Supplementary note: sequential mutation of a three-helix minibinder against a bacterial family 2 glycosyltransferase

Target, a bacterial glycosyltransferase family 2 protein (possibly one domain of it): MLADTRPILSVIVPVYNVEDTLSKCVDSILDQPFRDLELILVDDGSPDRSGTMCDEIAFRDSRVVVVHKANGGLSSARNAGLDIARGQFISFVDSDDWVSSDFYVENINILSHVKSLDMILLMSKRSMRTLNPRH
Starting binder, a minibinder of 93 residues: MTEEERKEEIKILKKLNNLAEKLEKYIKEDSPKAFEYEKKFKEELKKYEELVRKLYEKYKTALEVISQFQILEMYYKILEKLRKKLKKLKKKQ

The two are predicted to dock like this:
């Protein structure tokens, strides 16, 4: 977890036609107290300003990596992000969503109090929203 | 986690993404292959669950499983969405 040139976490965000929500999504990730991450924005051939916004974001924050590709859908965009991810860990975030300011830290605290792996897996099948409903 | 574990995780994730894409395609085409690919997607997702279980037992820390837990949630939401579309396909028959 302590490699000087490699982030701990790669956050992969597929981007398509989300010019209205992209900034909130990106800011929620980049403003996290957990700083040792790379943010991979995969522009899946966006027809709106989303692709240009990705480049503007990368200009402002060196942790941001942008991939521009021809439209191929969410799965191909996620796989394009996986192909270049350097982080020890992977996180997927939808570009029309956002994470709370302590999302990664709070989830660690919640999971550390769960006493069985079966409970953790049950929670994943029922949605993480009930664990951290920040709206 | 080790580089070998990371590579195994990425391999499973890429296969899950490919299976989800094919499942969605066959649903849109009203193809009976949609049922075959639902089964394949569920089998691969169970394989990812087994990997997450092994990682948790080995490392016993929330950090090692937090990203995998979020990924499991994402794929179960994808499965649920696609199963709703499959349910509509069954009703047409």
């Amino acid at each position: 977890m302590l490699a000087d040139t490699r982030p701990i976490l790669s956050v992969i965000v597929p981007v398509y036609n989300v010019e209205d929500t992209l900034s909130k999504c990106v800011d929620s990730i980049l403003d996290q107290p957990f700083r040792d991450l790379e943010l991979i924005l995969v522009d899946d051939g966006s027809p709106d300003r989303s692709g240009t916004m990705c480049d503007e974001i990368a200009f402002r924050d060196s942790r941001v990596v942008v991939v521009h590709k021809a439209n191929g859908g969410l799965s191909s965009a996620r796989n394009a992000g996986l192909d270049i991810a350097r982080g020890q860990f992977i996180s997927f975030v939808d570009s029309d969503d956002w994470v709370s300011s302590d999302f990664y830290v709070e989830n660690i605290n919640i999971l550390s109090h769960v006493k069985s792996l079966d409970m953790i897996l049950l929670m994943s099948k029922r949605s993480m929203r009930t664990l951290n409903p920040r709206h | 986690m080790t580089e070998e574990e990371r590579k195994e995780e990425i391999k499973i994730l890429k296969k899950l993404n490919n299976l989800a894409e094919k499942l969605e395609k066959y649903i849109k085409e009203d193809s009976p292959k949609a049922f075959e690919y639902e089964k394949k997607f569920k089998e691969e997702l169970k394989k990812y669950e087994e990997l997450v279980r092994k990682l948790y037992e080995k490392y016993k820390t929330a950090l090692e499983v937090i990203s995998q837990f979020q990924i499991l949630e994402m794929y179960y939401k994808i499965l649920e969405k696609l199963r709703k579309k499959l349910k509509k396909l069954k009703k047409k028959q």

The modelled site combined target helix residues (S75, R78, N79, L82 and D83; Y104, N107, I108 and L111; L117, I120, L121, S124, K125 and M128) with strand residues L9 and F89 to F92 and the loop around A85 to Q88. It was therefore largely greasy, with a polar, charged edge at S75, N79 and D83. In the starting design, binder helix 1 ran along that edge, helix 2 reached L117, D118 and K125, and helix 3 covered the hydrophobic centre. All structures and binding effects described here were computed; none was measured by experiment. Each trial was compared with the working design, meaning the best design up to that point.

1. Trial 1 combined R6M and N18R, both on binder helix 1. The pair was predicted to be affinity-neutral, and the working design was kept. R6 had hydrogen-bonded through its side chain to the backbone of target A85 and G87; M6 kept only its packing against Q88. N18 had hydrogen-bonded to target N79, which R18 scarcely met. New contacts from binder I10 to L82 and L63 to F89 may have compensated.

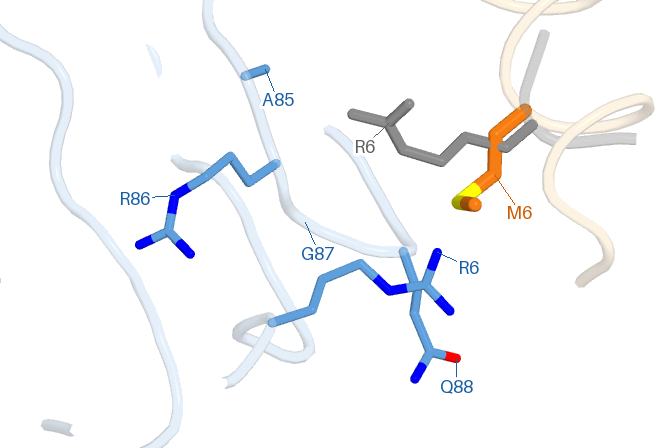
Close-up of R6M, with the old side chain in gray, the new one in orange and target residues R6, A85, R86, G87 and Q88 in blue. Dashes in these pictures mark polar contacts in a single prediction; only those that persist from model to model count as bonds in the text.

2. Trial 2 combined M1L, in the N-terminal loop, with R53N on helix 2. The predicted outcome was a loss of binding to the target, and the working design stayed. M1 had packed on target Q88 and F89, whereas L1 only grazed them. R53 had packed on L117 and formed a salt bridge with D118; the shorter, uncharged N53 could not form that bridge and had little contact with L117. The binder also shifted in the model, so the loss could not be assigned to either mutation.

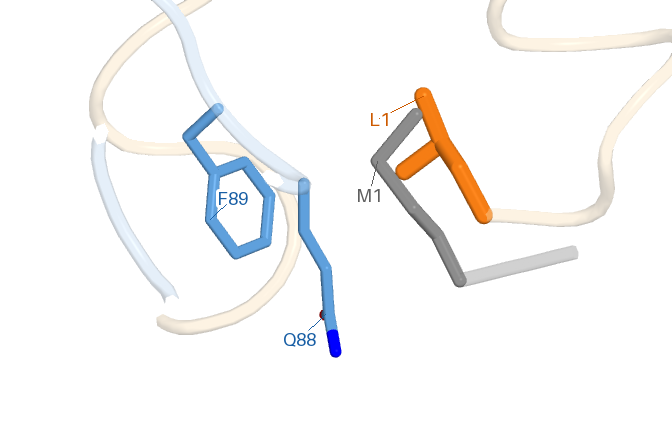
Close-up of M1L beside target residues Q88 and F89.

3. Trial 3 combined R6K on helix 1 with F69M on helix 3. Introducing the pair was predicted to leave binding to the target intact, and the working design was retained. K6 still hydrogen-bonded through its side chain to target backbone, now at G87 and Q88, and packed on I90. M69 exchanged the contacts of F69 with L111, I120 and M123 for others with I120, L121 and S124. Both replacements kept the general character of the originals, which probably explains the tolerance.

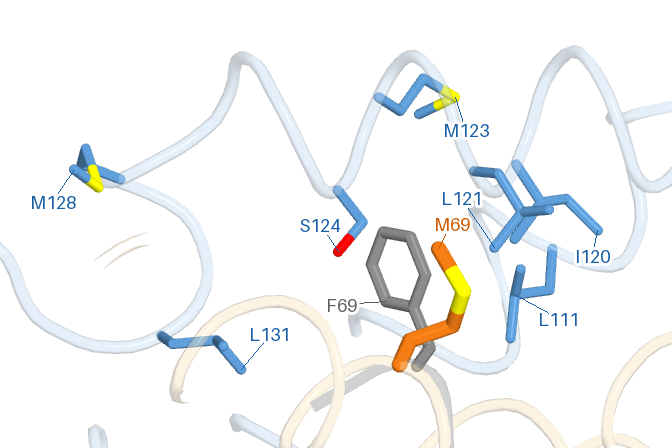
Close-up of F69M among target residues L111, I120, L121, M123, S124, M128 and L131.

4. Trial 4 combined N17Y on helix 1 with Q68Y on helix 3. Following these mutations, predicted binding to the target was reduced, and the working design was unchanged. N17 had packed on S75 and N79 and hydrogen-bonded to both, using its backbone for S75. Y17 kept the backbone bond but turned to R78 and F92, losing N79. Y68 gained packing on L121, yet the binder shifted and I71 lost I90 and F92. The larger side chain at 17 probably suited this polar edge poorly, although Q68Y may have contributed.

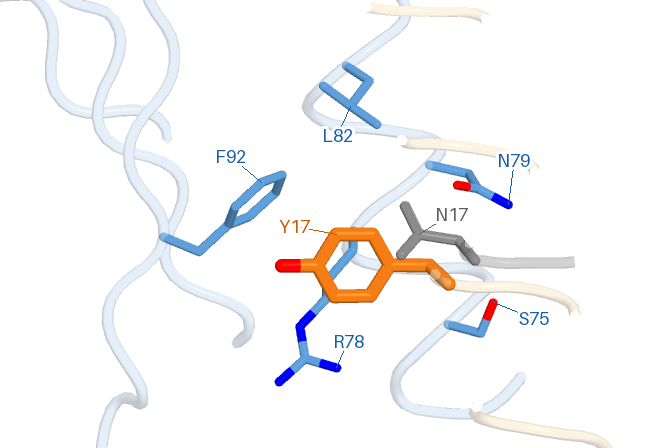
Close-up of N17Y beside target residues S75, R78, N79, L82 and F92.

5. Trial 5 combined M1T in the loop with N17Y on helix 1. For this variant, binding to the target was predicted to deteriorate sharply, and the working design was kept. The model gave no dependable placement of the binder, so the new contacts could not be read. What was put at risk was the packing of M1 on Q88 and F89 and the polar contacts of N17 with S75 and N79. Threonine is smaller and less greasy than methionine, a plausible handicap beside F89, but the two effects were not separated.

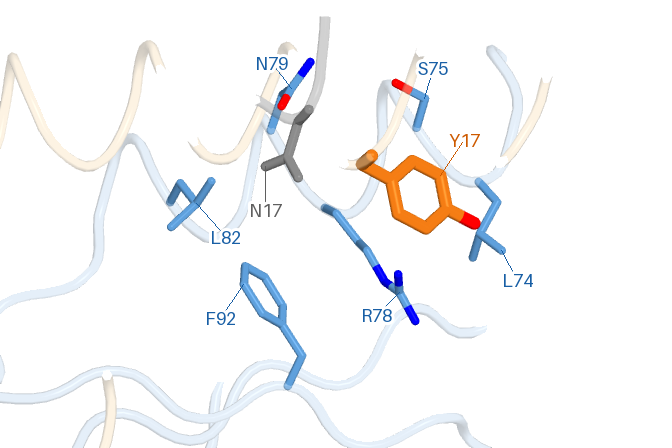
Close-up of N17Y beside target residues L74, S75, R78, N79, L82 and F92.

6. Trial 6 combined V65A and Q68N, both on helix 3. The pair was predicted to be affinity-enhancing, and both mutations were carried into the working design. V65 had only brushed L111; A65 lightly touched L111 and I120. Q68 had made slight contact with F89, and N68 made no lasting contact. The gains lay nearby: L63 packed on F34 and F89, and the Q70 side chain hydrogen-bonded to the backbone of F92. Smaller side chains may have eased the fit of helix 3, but the contacts did not show which mutation mattered.

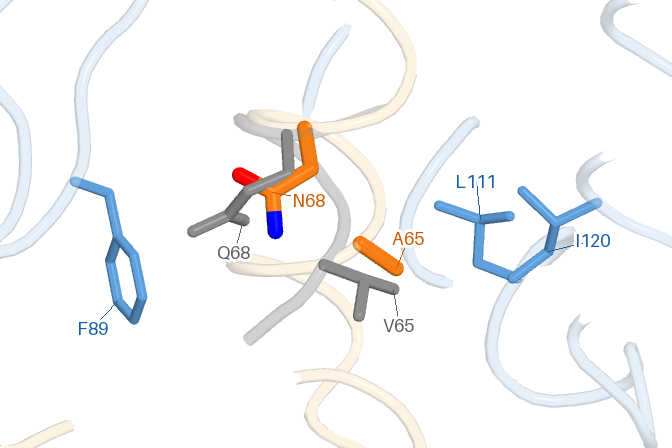
Close-up of V65A and Q68N near target residues F89, L111 and I120.

7. Trial 7 combined R6H and N18F on helix 1. The predicted outcome was a loss of binding to the target, and the working design stayed. H6 gave up the side-chain hydrogen bonds of R6 to the backbone of A85 and G87 and only skimmed G87 and Q88. F18 lost the hydrogen bond to N79. Phenylalanine offers nothing polar to N79, which may have hurt, but the two changes were not tested apart.

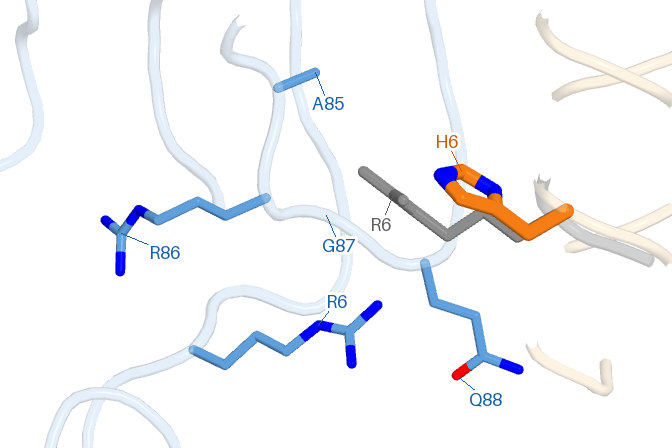
Close-up of R6H near target residues R6, A85, R86, G87 and Q88.

8. Trial 8 combined R53Y on helix 2 with L63F on helix 3. Introducing them was predicted to leave binding to the target essentially intact, and the working design was retained. Y53 kept the packing on L117 but lost the salt bridge to D118. F63 held I8, F34 and F89 and added L9, Y104 and I108, while the binder shifted. The wider aromatic packing may have offset the lost charge pair.

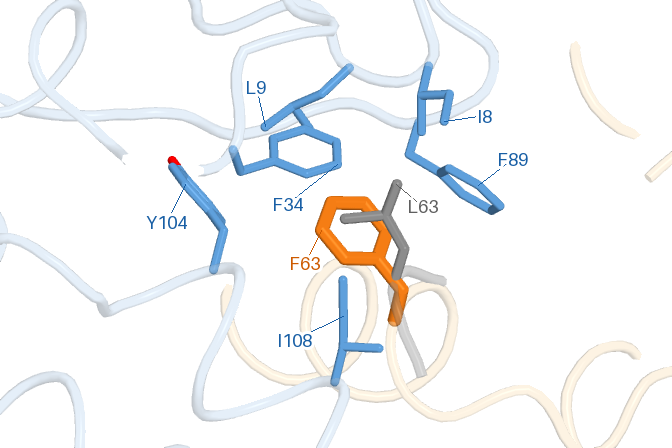
Close-up of L63F among target residues I8, L9, F34, F89, Y104 and I108.

9. Trial 9 combined L13S and N17I on helix 1. Following these mutations, predicted binding to the target was greatly reduced, and the working design was unchanged. L13 had packed on L82, and N17 had packed on S75, R78 and N79 while hydrogen-bonding to S75 and N79. The model again found no reliable placement. The pair put a polar residue beside greasy L82 and a greasy one beside polar N79, a mismatch that probably contributed.

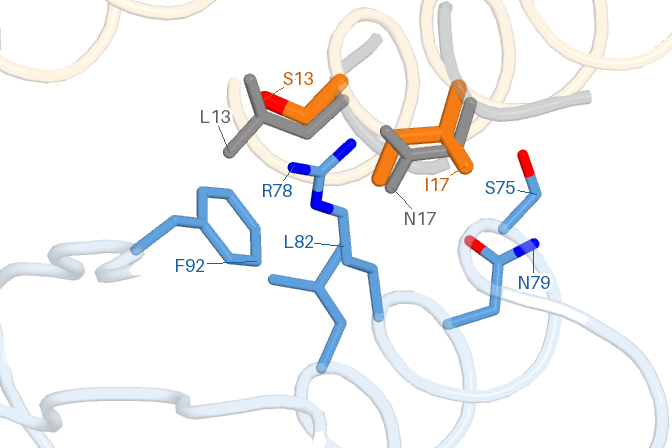
Close-up of N17I and L13S beside target residues S75, R78, N79, L82 and F92.

10. Trial 10 combined L13V on helix 1 with Y56M on helix 2. For this variant, binding to the target was predicted to deteriorate, and the working design was kept. V13 still packed on L82 and added F92. Y56 had packed on L117 and I120 and hydrogen-bonded through its side chain to the backbone of V114; M56 kept only L117. Methionine lacks the hydroxyl needed for that bond, so Y56M was the likelier cause, though this was not isolated.

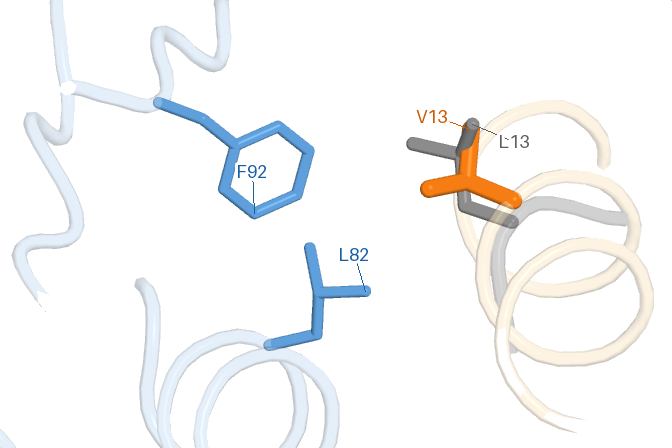
Close-up of L13V beside target residues L82 and F92.

11. Trial 11 combined E64I and S67F on helix 3. The pair was predicted to be affinity-enhancing, and both mutations joined the working design. I64 packed on F89 as E64 had, but without a charge. S67 had hydrogen-bonded through its side chain to the backbone of I90; F67 gave that up and packed on L9, F89 and Y104. Exchanging polar groups for greasy ones probably suited this hydrophobic patch, although the shares of the two mutations remained unknown.

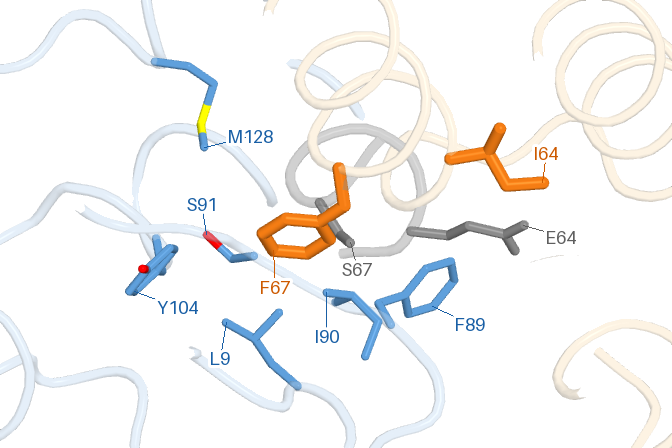
Close-up of S67F and E64I among target residues L9, F89, I90, S91, Y104 and M128.

12. Trial 12 combined F67I and I71A on helix 3. The predicted outcome was a large loss of binding to the target, and the working design stayed. I67 still packed on L9, F89 and Y104 and added S91, but it was no longer aromatic. A71 lost the packing of I71 on I90. Contacts from A65 to I120 and F69 to L117 also disappeared. Less hydrophobic bulk at 71 may have contributed, but the contacts did not fully explain so large a drop.

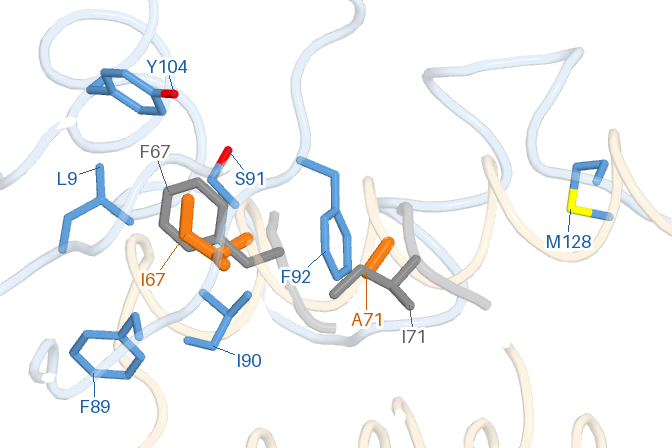
Close-up of F67I and I71A among target residues L9, F89, I90, S91, F92, Y104 and M128.

13. Trial 13 combined L63F and Y75R on helix 3. Introducing them was predicted to lower binding to the target strongly, and the working design was retained. F63 kept F89 and I108 and added I8 and F34. Y75 had lightly touched F92, whereas R75 came close to target R78, which carries the same charge. That repulsion was a plausible cause, especially as L63F had been tolerated alongside R53Y in trial 8, but Y75R was not tested alone.

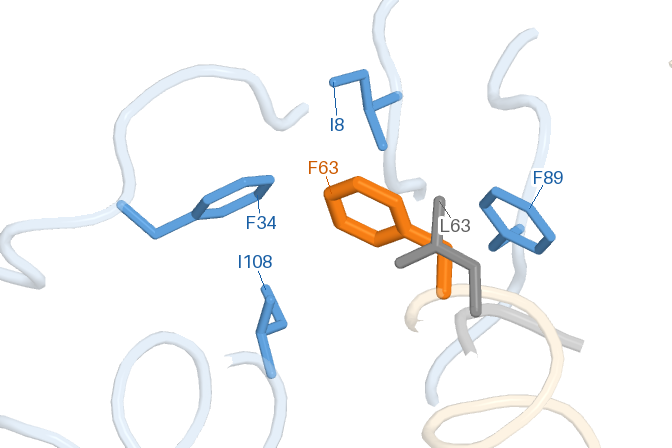
Close-up of L63F among target residues I8, F34, F89 and I108.

14. Trial 14 combined E21Q and K28E on helix 1. Following these mutations, predicted binding to the target was unaltered, and the working design was kept. Q21 still packed on S75 and gained a side-chain hydrogen bond to the backbone of G72. Position 28 had no lasting target contact before or after, which fits its tolerance of a reversed charge. Some helix 3 packing on L111, I108 and I120 was lost, perhaps balancing the gain.

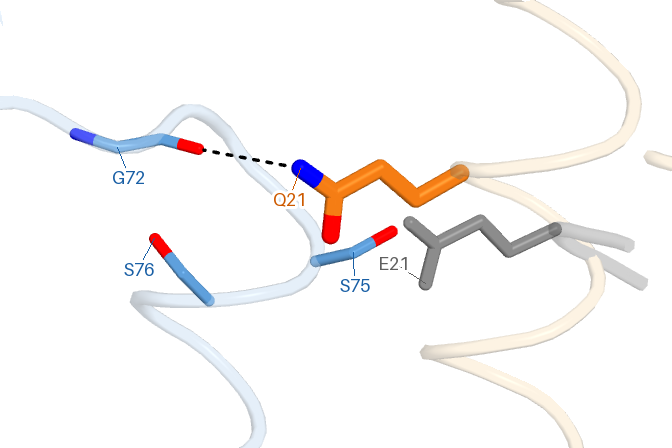
Close-up of E21Q beside target residues G72, S75 and S76.

15. Trial 15 combined A65G and E73F on helix 3. For this variant, binding to the target was predicted to persist unchanged, and the working design stayed. G65 lost the packing of A65 on I120, but its backbone hydrogen-bonded to S124. F73 packed on K125 as E73 had. I64 lost its contact with F89. The new backbone bond may have offset the lost packing.

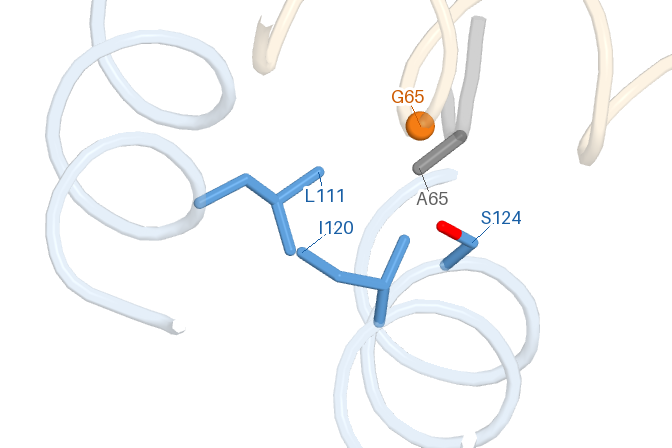
Close-up of A65G beside target residues L111, I120 and S124.

16. Trial 16 combined R6L and I10W on helix 1. The pair was predicted to be affinity-reducing, and the working design was retained. Binder R6 had sat near target R6, a like charge, while its side chain hydrogen-bonded to the backbone of A85. L6 removed both features and packed on Q88. W10 packed on L82, A85 and I90, where I10 had barely met L82. The contacts did not explain the loss; the bulk of tryptophan was one possible cause.

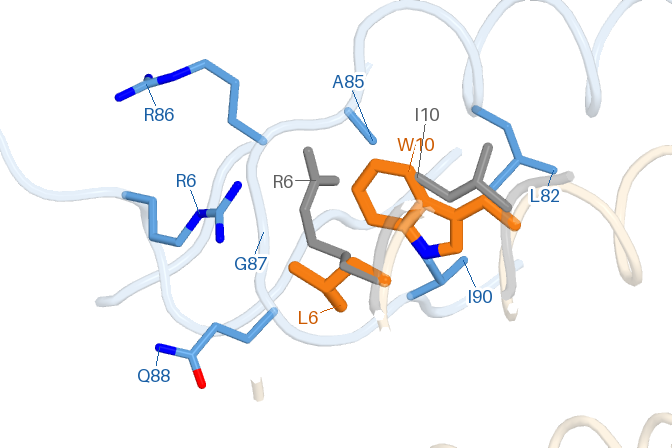
Close-up of R6L and I10W near target residues R6, L82, A85, R86, G87, Q88 and I90.

17. Trial 17 combined K14R on helix 1 with A62P on helix 3. The predicted outcome was no real change in binding to the target, and the working design was kept. R14 preserved the salt bridge with D83 and the packing on N79, but lost L82 and the backbone hydrogen bond to N79. P62 kept S112 and lost L111. The retained positive charge at 14 probably helped the variant hold its level.

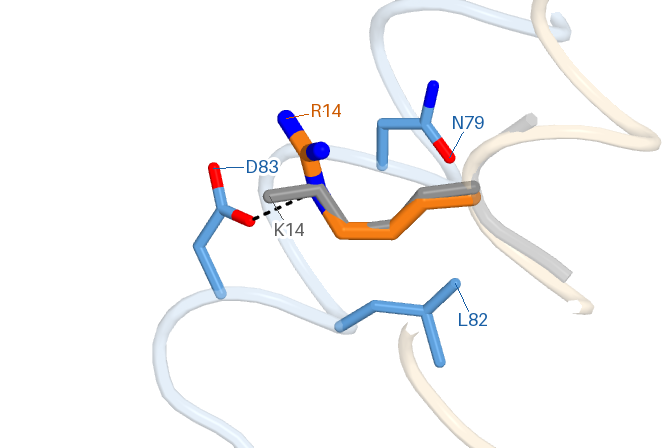
Close-up of K14R beside target residues N79, L82 and D83.

18. Trial 18 combined K14L on helix 1 with A65N on helix 3. Introducing them was predicted to lower binding to the target, and the working design stayed. L14 kept the packing on N79 and L82 and the backbone hydrogen bond to N79, but lost the salt bridge with D83. N65 still packed on I120. The missing charge pair was the plainest candidate cause, although A65N may have shared in it.

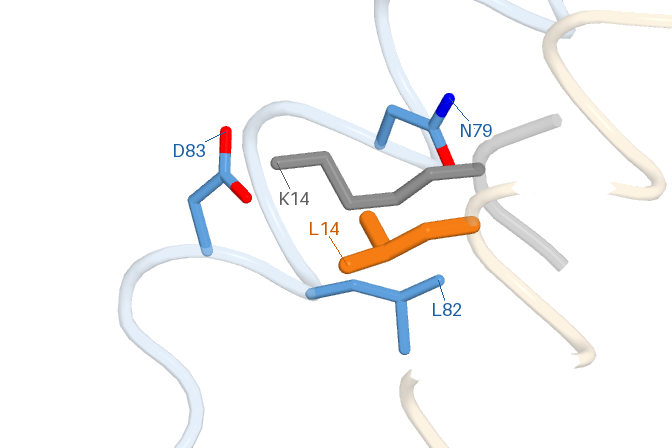
Close-up of K14L beside target residues N79, L82 and D83.

The best design overall was the one reached in trial 11, which carried V65A, Q68N, E64I and S67F. It was predicted to bind far better than the starting design.

Final binder: MTEEERKEEIKILKKLNNLAEKLEKYIKEDSPKAFEYEKKFKEELKKYEELVRKLYEKYKTALIAIFNFQILEMYYKILEKLRKKLKKLKKKQ

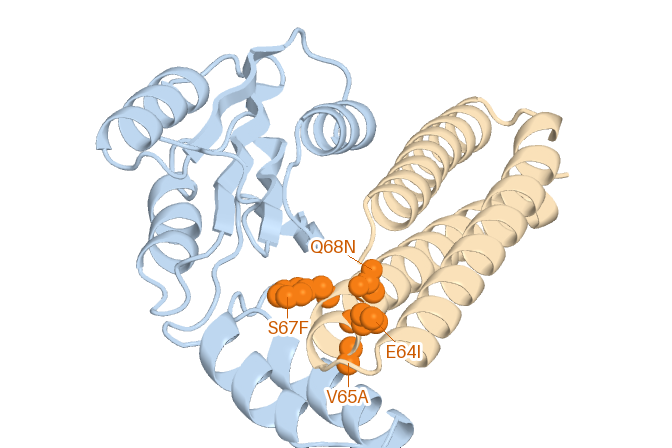
The whole final complex, with the target in pale blue, the binder in pale orange and the side chains that differ from the start as orange spheres.

Taken together, the predictions favored a binder that matched the two characters of this target. Along the polar edge, they favored asparagine at binder position 17, facing S75 and N79; every variant with tyrosine or isoleucine there fell, though always with a second mutation. At 14 they favored a positive charge facing D83, with arginine tolerated and leucine not, again in pairs. A greasy side chain at 13 suited L82, and tyrosine at 56 suited L117, I120 and the backbone of V114.

Over the hydrophobic centre, the predictions favored phenylalanine at 67 against L9, F89 and Y104, isoleucine at 64 against F89, and isoleucine at 71 against I90. A small residue at 65 also fared well: alanine was part of a gain and glycine was tolerated. Methionine at 1 was best left in place near F89.

Positions 6, 53, 63 and 69 accepted some substitutions, so their individual contacts appeared less decisive. The predictions advised against adding positive charge near target R78, placing bulky or purely greasy groups at 17, and trimming hydrophobic bulk at 71. Because the mutations were always made in pairs, each of these lessons remains provisional.